The target is the polymerase nucleotidyl transferase domain-containing protein from Actinomycetes bacterium.

Target sequence, possibly one domain of the full protein: MGLRRQPRRLGRLSGPVGRRVRRHRHDLVAAAADHRVKNLRMFGSVARGEDRPDSDVDPLADLPPGLSLFGLGKVEAELEAILGSRVDLIPAGDLKPGARARAERDLVAL

Starting binder, a nanobody whose residues are numbered sequentially along the chain: QVQLQESGGGLVQAGGSLRLSCAASGRTFSIYNVGWFRKAPGKEREFVAAIILSTGSTYYADSVKGRFAFSRDNAKNTVYLQMNSLKPEDTAVYYCVALGIVRNAYGRPVANDYWGQGTQVTVSS

Modelled complex:
Amino acid sequence: MGLRRQPRRLGRLSGPVGRRVRRHRHDLVAAAADHRVKNLRMFGSVARGEDRPDSDVDPLADLPPGLSLFGLGKVEAELEAILGSRVDLIPAGDLKPGARARAERDLVAL
Amino acid sequence: QVQLQESGGGLVQAGGSLRLSCAASGRTFSIYNVGWFRKAPGKEREFVAAIILSTGSTYYADSVKGRFAFSRDNAKNTVYLQMNSLKPEDTAVYYCVALGIVRNAYGRPVANDYWGQGTQVTVSS
Repeated sequence: MGLRRQPRRLGRLSGPVGRRVRRHRHDLVAAAADHRVKNLRMFGSVARGEDRPDSDVDPLADLPPGLSLFGLGKVEAELEAILGSRVDLIPAGDLKPGARARAERDLVAL
Repeated sequence: QVQLQESGGGLVQAGGSLRLSCAASGRTFSIYNVGWFRKAPGKEREFVAAIILSTGSTYYADSVKGRFAFSRDNAKNTVYLQMNSLKPEDTAVYYCVALGIVRNAYGRPVANDYWGQGTQVTVSS
């Protein structure tokens, strides 16, 4: 069972890092798309508006087949440069079933 | 422009060790990652190892985990790959790759790869 399409709930991105994500969302999506990374979504504290100024950003996304660890690092570096926050990009296919259920409740699609 | 100089390759017996160096020169700003790739005759180029310079986090291909290790000398702008317990299948040209962040025509940060010329590593049985 894959992740369902989520409605955009951009207003939930209300914390300090979340507001930067919301402000820069078009650039984030464009950078991801240049690397064929799709369906970029926020979850966790950033998605709930509970982030602090020093919070990391852990977005979920669908990665292209064959993306190497070096290639993943390139995408993360571009997103970090856009946001000014540390980014740990999580492949949606790597979520365990329990973690997937929790993530789906909180998702904010960009 | 960034220039990368690899060194430290050579001929070594199986079980031996080599240390590869990757030195950056020129205008080196916003280098985010350094990686090593290798190309053996008849094989596709493959990822070997990478280090994220801001955190020191390291990543290794499964075929080299536990045998290869990064270190660095910030004063010399140099990254090292220590290669231990070398095997004949490690024989390849090793390429250093640096990831730099530049801005595109729209001002968005994008990553550019900068590749060295390669250094030959040959492991005899």

Every structure and every binding effect described here is computed, not measured in a laboratory.

The first variant carries two edits in the binder's CDR3, I101L and R108Y. It is predicted to be strongly deleterious, so the starting design remains the parent. In the parent, the binder's R108 forms a salt bridge with the target's D34 and rests against D27, A30, A31 and I82, while I101 sits on the target's A77. With both edits in place, the model finds no placement it can trust, so there are no new contacts to compare. A likely factor is charge: tyrosine cannot replace arginine's positive charge opposite D34. The I101L edit swaps one nonpolar side chain for another of the same size, but its share of the loss cannot be separated out.

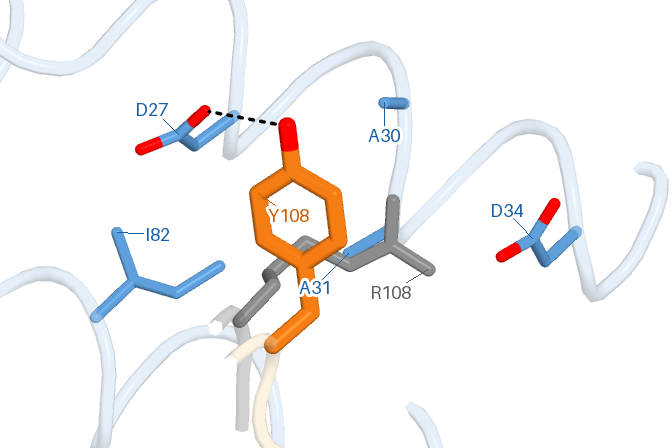
Close-up of the binder edit R108Y, with the old side chain in gray, the new one in orange and the target's D27, A30, A31, D34 and I82 in blue. Dashes in these pictures mark polar contacts in a single prediction; the text follows the consensus of the predictions, so the two can differ.

The next variant combines Y32M in CDR1 with A111K in CDR3. In silico it underperforms the parent by a wide margin, and neither edit is kept. The binder's Y32 lies against the target's A77 and E80 and hydrogen-bonds to E80. A111 is a small residue nestled against the target's K74 and E78, and its backbone hydrogen-bonds to E78. The variant has no reliable predicted pose. One plausible reason is that lysine brings both bulk and a positive charge close to the target's own K74, though the loss of the tyrosine may matter as well.

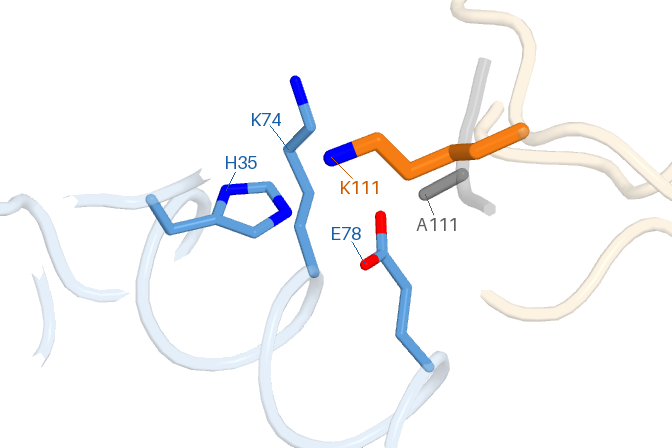
Close-up of the binder edit A111K, laid onto the earlier design's pose, with the target's H35, K74 and E78.

T55M in CDR2 and R108S in CDR3 come next. The pair is predicted to be strongly deleterious, and the parent stands. T55 only grazes the target's R86 in the parent, whereas R108 holds the salt bridge with the target's D34. The modelled complex again fails to settle into a dependable arrangement. Serine is short and uncharged, so it probably cannot stand in for arginine beside that acid, but the variant doesn't show how much T55M contributes.

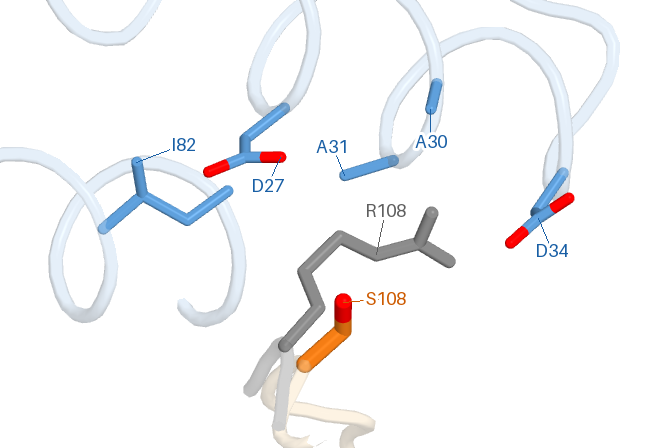
Close-up of the binder edit R108S, with the target's D27, A30, A31, D34 and I82.

Two neighbouring CDR1 residues change together in the following variant: Y32F and N33M. It far outperforms the parent in silico and becomes the new parent, with both edits carried forward. F32 gives up the hydrogen bond to the target's E80 and keeps its contact with A77. M33 reaches the target's L69 and F70, where N33 had made only slight contact with F70 and G73. The binder's unedited A50 now meets F70 too. The gain probably owes something to a polar side chain giving way to a nonpolar one beside two nonpolar target residues, although the two edits are not tested apart.

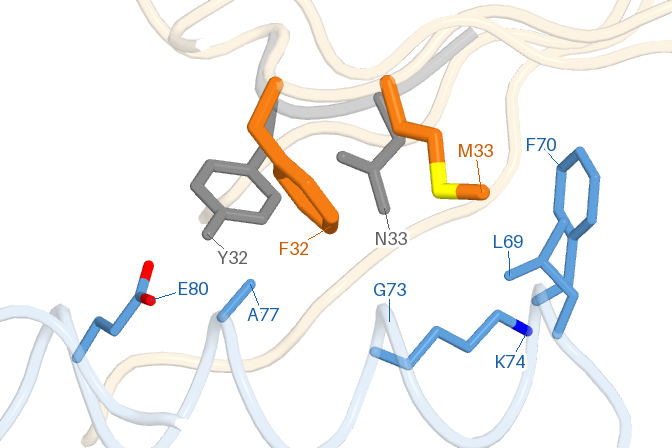
Close-up of the binder edits Y32F and N33M, with the target's L69, F70, G73, K74, A77 and E80.

From this parent, the next variant makes two CDR3 edits, R103Y and D113L. The pair is predicted to be beneficial, and both edits join the parent. D113 had formed a salt bridge with the target's K74. L113 loses that charge pairing but lies against F70 and the side chain of K74. R103 had no lasting contact with the target, and Y103 just brushes A81. Nearby, the binder's F32 gains contact with E80, and R108 lets go of D27 and A30. Leucine's nonpolar surface probably suits F70 better than an acid does, but R103Y could also have helped.

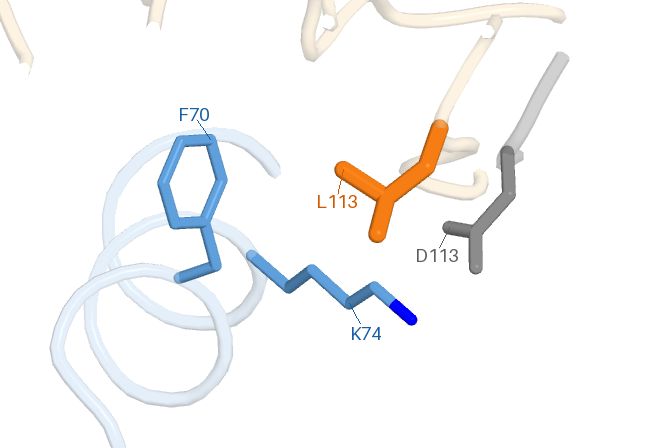
Close-up of the binder edit D113L, with the target's F70 and K74.

F32P in CDR1 and L99Y in CDR3 are tried next. This variant is predicted to be strongly deleterious and is set aside. In the parent, the binder's F32 spreads over the target's G73, E76, A77 and E80, and L99 lies on G73 and K74. Neither replacement can be placed with confidence. Proline is smaller than phenylalanine and has no aromatic ring, so it probably covers less of that surface. Whether the larger, more polar tyrosine at 99 does harm of its own is left open.

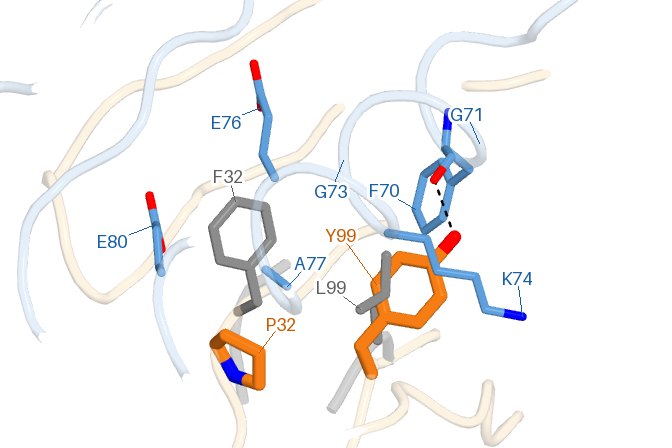
Close-up of the binder edits L99Y and F32P, with the target's F70, G71, G73, K74, E76, A77 and E80.

Another variant edits CDR3 twice, with R108I and L113Q. It falls far short of the parent in silico, and the parent is unchanged. This time the pose is clear enough to read. I108 has no steady contact with the target, so the salt bridge to D34 is gone. Q113 hydrogen-bonds to the target's K74 and stays against it, but no longer covers F70. Losing the charge pairing at D34 and the nonpolar contact at F70 together offers a reasonable explanation, and the new hydrogen bond evidently doesn't make up for it.

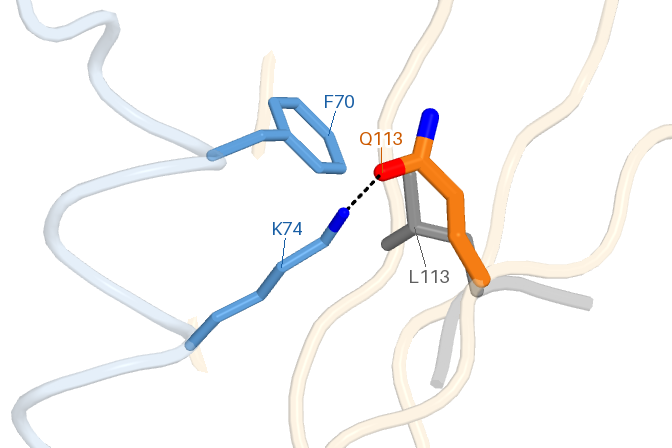
Close-up of the binder edit L113Q, with the target's F70 and K74.

Y103R and A111L, both in CDR3, make up the next variant. The prediction is strongly deleterious, and neither edit is kept. Y103 touches the target's A81 only lightly, while A111 sits close against K74 and E78 with its backbone hydrogen bond to E78. The model offers no trustworthy pose for the pair. Leucine is considerably larger than alanine, so crowding at position 111 is a fair guess, with the role of Y103R unresolved.

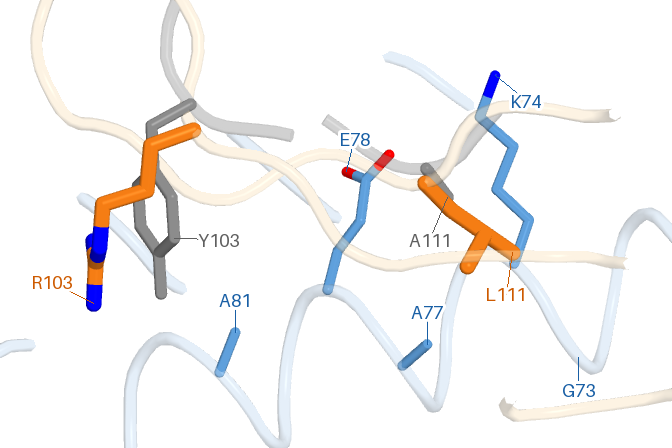
Close-up of the binder edits A111L and Y103R, with the target's G73, K74, A77, E78 and A81.

Next come Y59M in CDR2 and A111N in CDR3. The variant is predicted to be strongly deleterious, leaving the parent in place. The binder's Y59 lies on the target's L69, and A111 holds its usual spot by K74 and E78. Once more, the predicted placement is too uncertain to interpret. Asparagine is both larger and more polar than alanine, which may disturb this close contact, but the loss of Y59's aromatic ring beside L69 could be equally important.

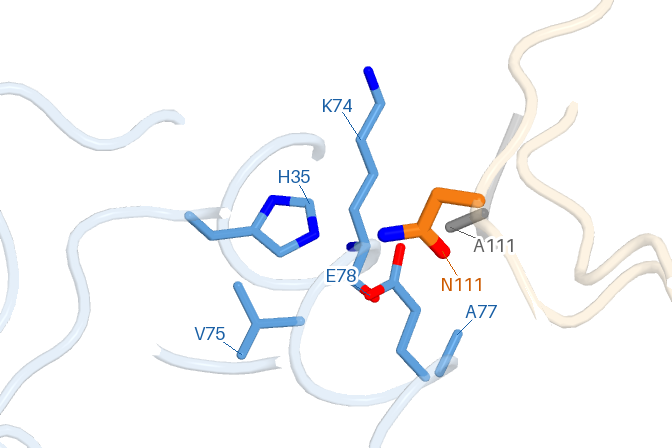
Close-up of the binder edit A111N, laid onto the earlier design's pose, with the target's H35, K74, V75, A77 and E78.

The following variant returns to CDR1 with F29S and F32Y, the second of which restores the starting residue at that position. It outperforms the parent in silico, and both edits are carried forward. Y32 stays on the target's G73 and A77 and now hydrogen-bonds to E76, whereas in the starting design it bonded to E80. Residue 29 has no steady contact with the target before or after. The binder's L99 also picks up F70. The tyrosine's hydroxyl probably helps by adding a polar partner for E76 while the aromatic ring is kept, though F29S may contribute in a way the contacts don't show.

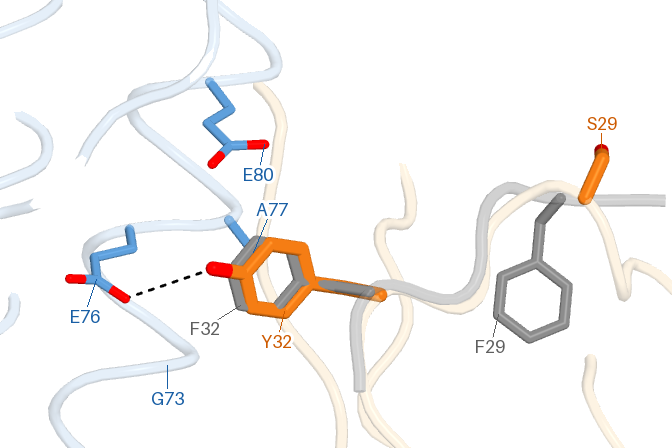
Close-up of the binder edits F32Y and F29S, with the target's G73, E76, A77 and E80.

Two adjacent CDR2 residues are edited next, S54R and T55S. The result is predicted to be neutral, so the parent is retained. S54 has no steady contact with the target. R54 forms a salt bridge with the target's E80 but also comes close to R86, which carries the same charge. S55 keeps only a trace of the contact that T55 made with R86. The attraction to E80 may be roughly cancelled by the repulsion from R86 and the weaker contact at 55.

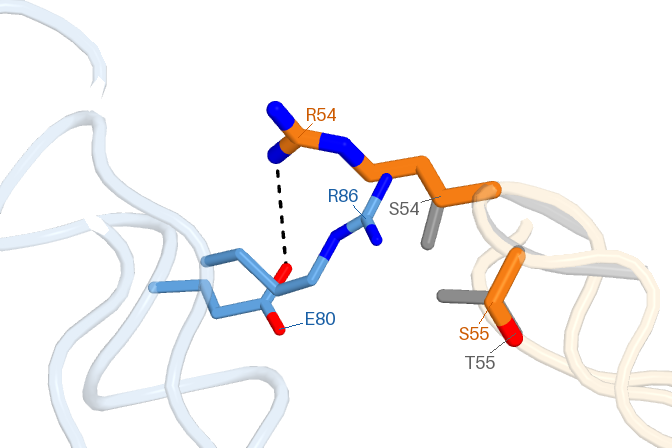
Close-up of the binder edits S54R and T55S, with the target's E80 and R86.

S54R appears again, now alongside G100A in CDR3. This pairing, too, is predicted to be neutral, and the parent is kept. Here R54 merely skims the target's E80 and forms no salt bridge. Neither glycine nor alanine at 100 has a steady contact with the target. With so little altered at the interface, a level result is unsurprising.

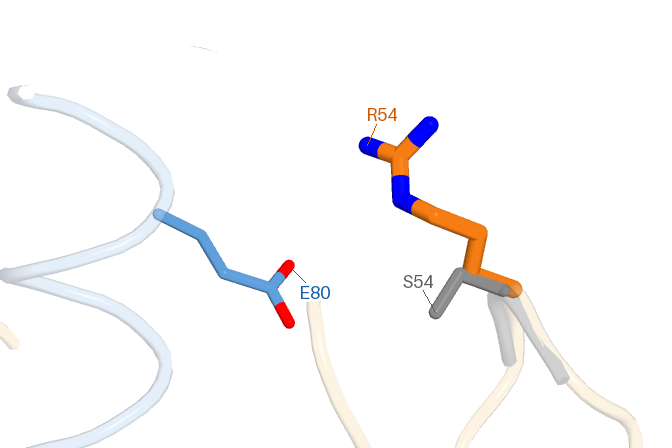
Close-up of the binder edit S54R, with the target's E80.

P109V and V110A alter neighbouring positions in CDR3. The variant is predicted to be strongly deleterious, and the parent carries on. On paper the contacts look intact: V109 keeps the target's A81 and I82 and adds E78, while residue 110 touches E78 only lightly in either form. The contacts therefore don't explain the drop, and the two edits cannot be told apart.

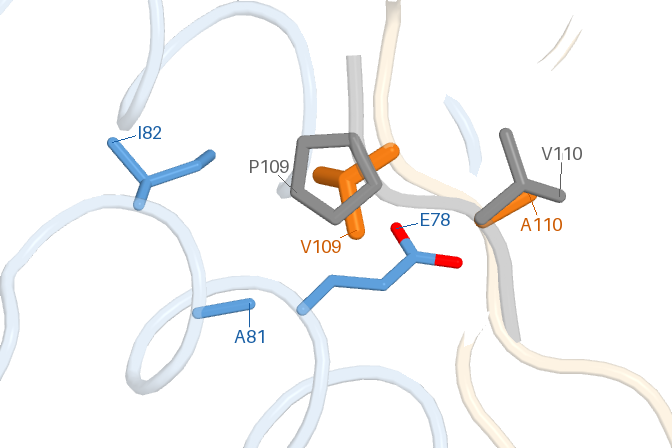
Close-up of the binder edits P109V and V110A, with the target's E78, A81 and I82.

G100A returns in another CDR3 pair, this time with I101V. Against the parent the prediction is neutral, so neither edit is adopted. V101 remains on the target's A77 but gives up I101's contact with E78, and residue 100 still has no steady contact. Valine is slightly smaller than isoleucine and just as nonpolar, which probably explains why so little changes.

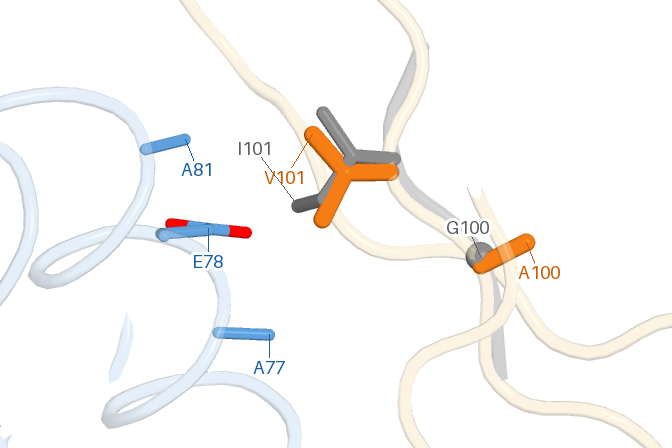
Close-up of the binder edits I101V and G100A, with the target's A77, E78 and A81.

A105E and N112E each introduce a negative charge into CDR3. Their combined effect is predicted to be neutral, and the parent remains. Neither position has a steady contact with the target, before or after. The new charges probably have no close partner, favourable or otherwise.

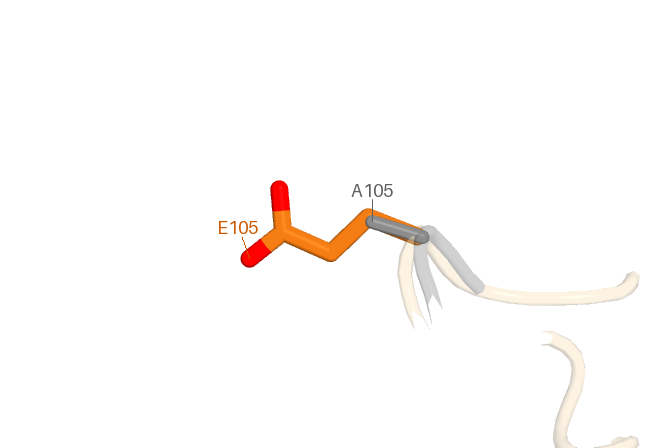
Close-up of the binder edit A105E, where no target residue is near enough to be drawn.

S54R is tried with A105E in the next variant. The pair is predicted to be neutral, and the parent is not replaced. R54 is much busier here: it forms salt bridges with the target's E80 and D88, and its side chain hydrogen-bonds to the backbone of V87. It also crowds the like-charged R86, and the binder's T55 loses its own contact with that residue. E105 touches nothing steadily. Repulsion from R86 may offset part of the gain, but the contacts alone would have suggested something better than a level result.

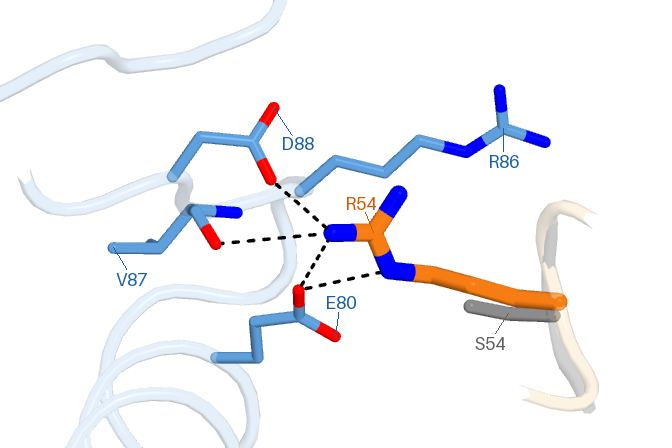
Close-up of the binder edit S54R, with the target's E80, R86, V87 and D88.

A111V and L113V place valine at two CDR3 positions. The variant is predicted to be strongly deleterious, and the parent holds. A111 sits against the target's K74 and E78, and L113 covers F70 and K74. No convincing pose emerges for the double edit. Size may matter in opposite directions, since valine is bulkier than alanine at 111 and shorter than leucine at 113, but the variant can't say which matters more.

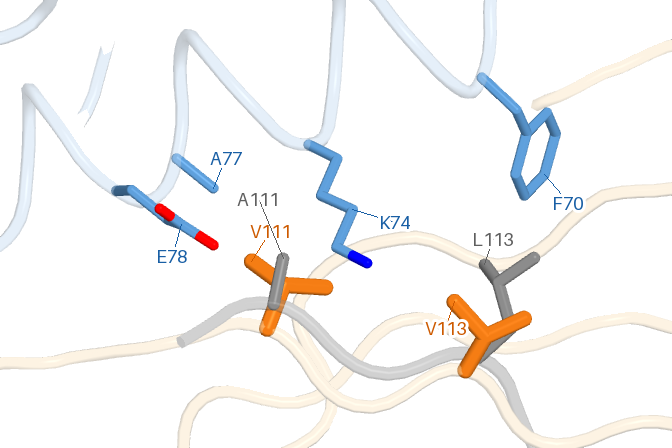
Close-up of the binder edits A111V and L113V, with the target's F70, K74, A77 and E78.

M33R in CDR1 is joined by S54H in CDR2. In silico the variant underperforms the parent by a wide margin, and both edits are dropped. R33 gains a salt bridge with the target's E76 and a side-chain hydrogen bond to the backbone of L69, yet M33's nonpolar contacts with L69 and F70 disappear. The binder's Y32 shifts as well, losing G73 and its hydrogen bond to E76 and moving against E80. H54 only grazes E80 and R86. A charged side chain is probably a poor match for the nonpolar surface that methionine covers, even with new polar contacts.

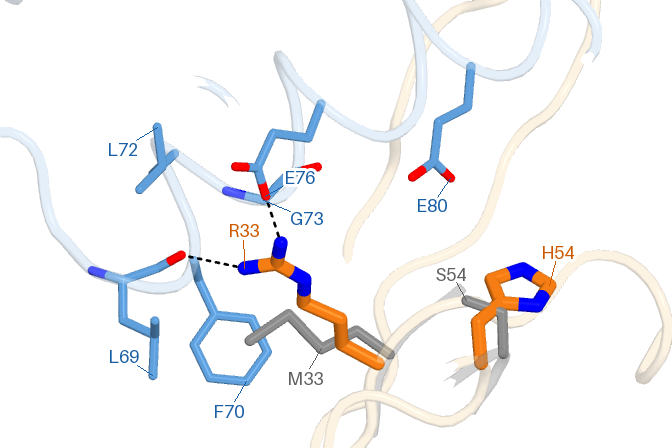
Close-up of the binder edits M33R and S54H, with the target's L69, F70, L72, G73, E76 and E80.

The best design overall is therefore the parent that carries F29S, N33M, R103Y and D113L, with the original Y32 back in place. It is predicted to bind far better than the starting design.

Sequence of the best design: QVQLQESGGGLVQAGGSLRLSCAASGRTSSIYMVGWFRKAPGKEREFVAAIILSTGSTYYADSVKGRFAFSRDNAKNTVYLQMNSLKPEDTAVYYCVALGIVYNAYGRPVANLYWGQGTQVTVSS

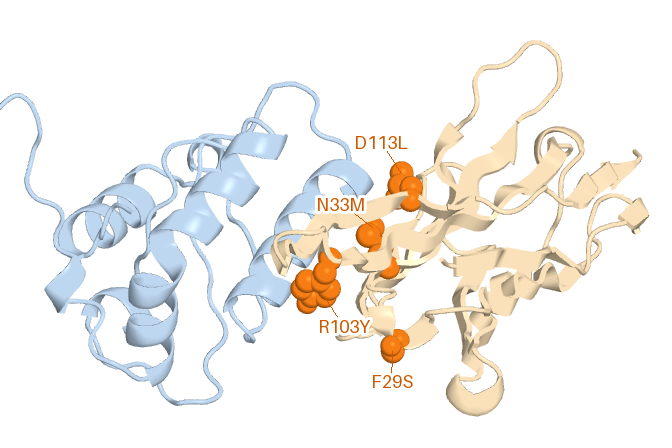
The whole complex, with the target in pale blue, the binder in pale orange and the side chains that differ from the starting design as orange spheres.

The predictions favor a binder that meets this target with a nonpolar centre and a few well-placed polar contacts. The centre is the target's L69 and F70. Position 33 seems to want a long nonpolar side chain there: methionine arrives with a large gain, and arginine appears in a variant that fares far worse despite its new polar contacts. Position 113 favors leucine, since glutamine and valine both occur in strongly deleterious pairs. The binder's F37, F47, A50 and V97 also touch F70 in the best design, but they are never edited, so their importance is untested.

Around that centre, position 32 favors an aromatic residue. Both phenylalanine and tyrosine occur in successful designs, with tyrosine in the best one, while methionine and proline occur only in failures. Position 108 favors arginine opposite the target's D34, as tyrosine, serine and isoleucine all accompany large losses. Position 111 favors alanine: lysine, leucine, asparagine and valine each appear in a strongly deleterious variant. Every one of these edits has a partner, so the repeated pattern is suggestive rather than conclusive.

The evidence is thinner elsewhere. Y59, L99 and the P109–V110 pair are best left alone, each on the strength of a single failed variant. Position 101 accepts valine, and the failure that included leucine there also lost R108. Arginine at 54 is neutral in three different pairings, so a new salt bridge at the rim, near the target's R86, is not a dependable route to improvement. Edits at 100, 105 and 112, which lack steady contact, change little. What to avoid, above all, is putting polar or charged groups over L69 and F70, removing the positive charge facing D34, or adding bulk at 111.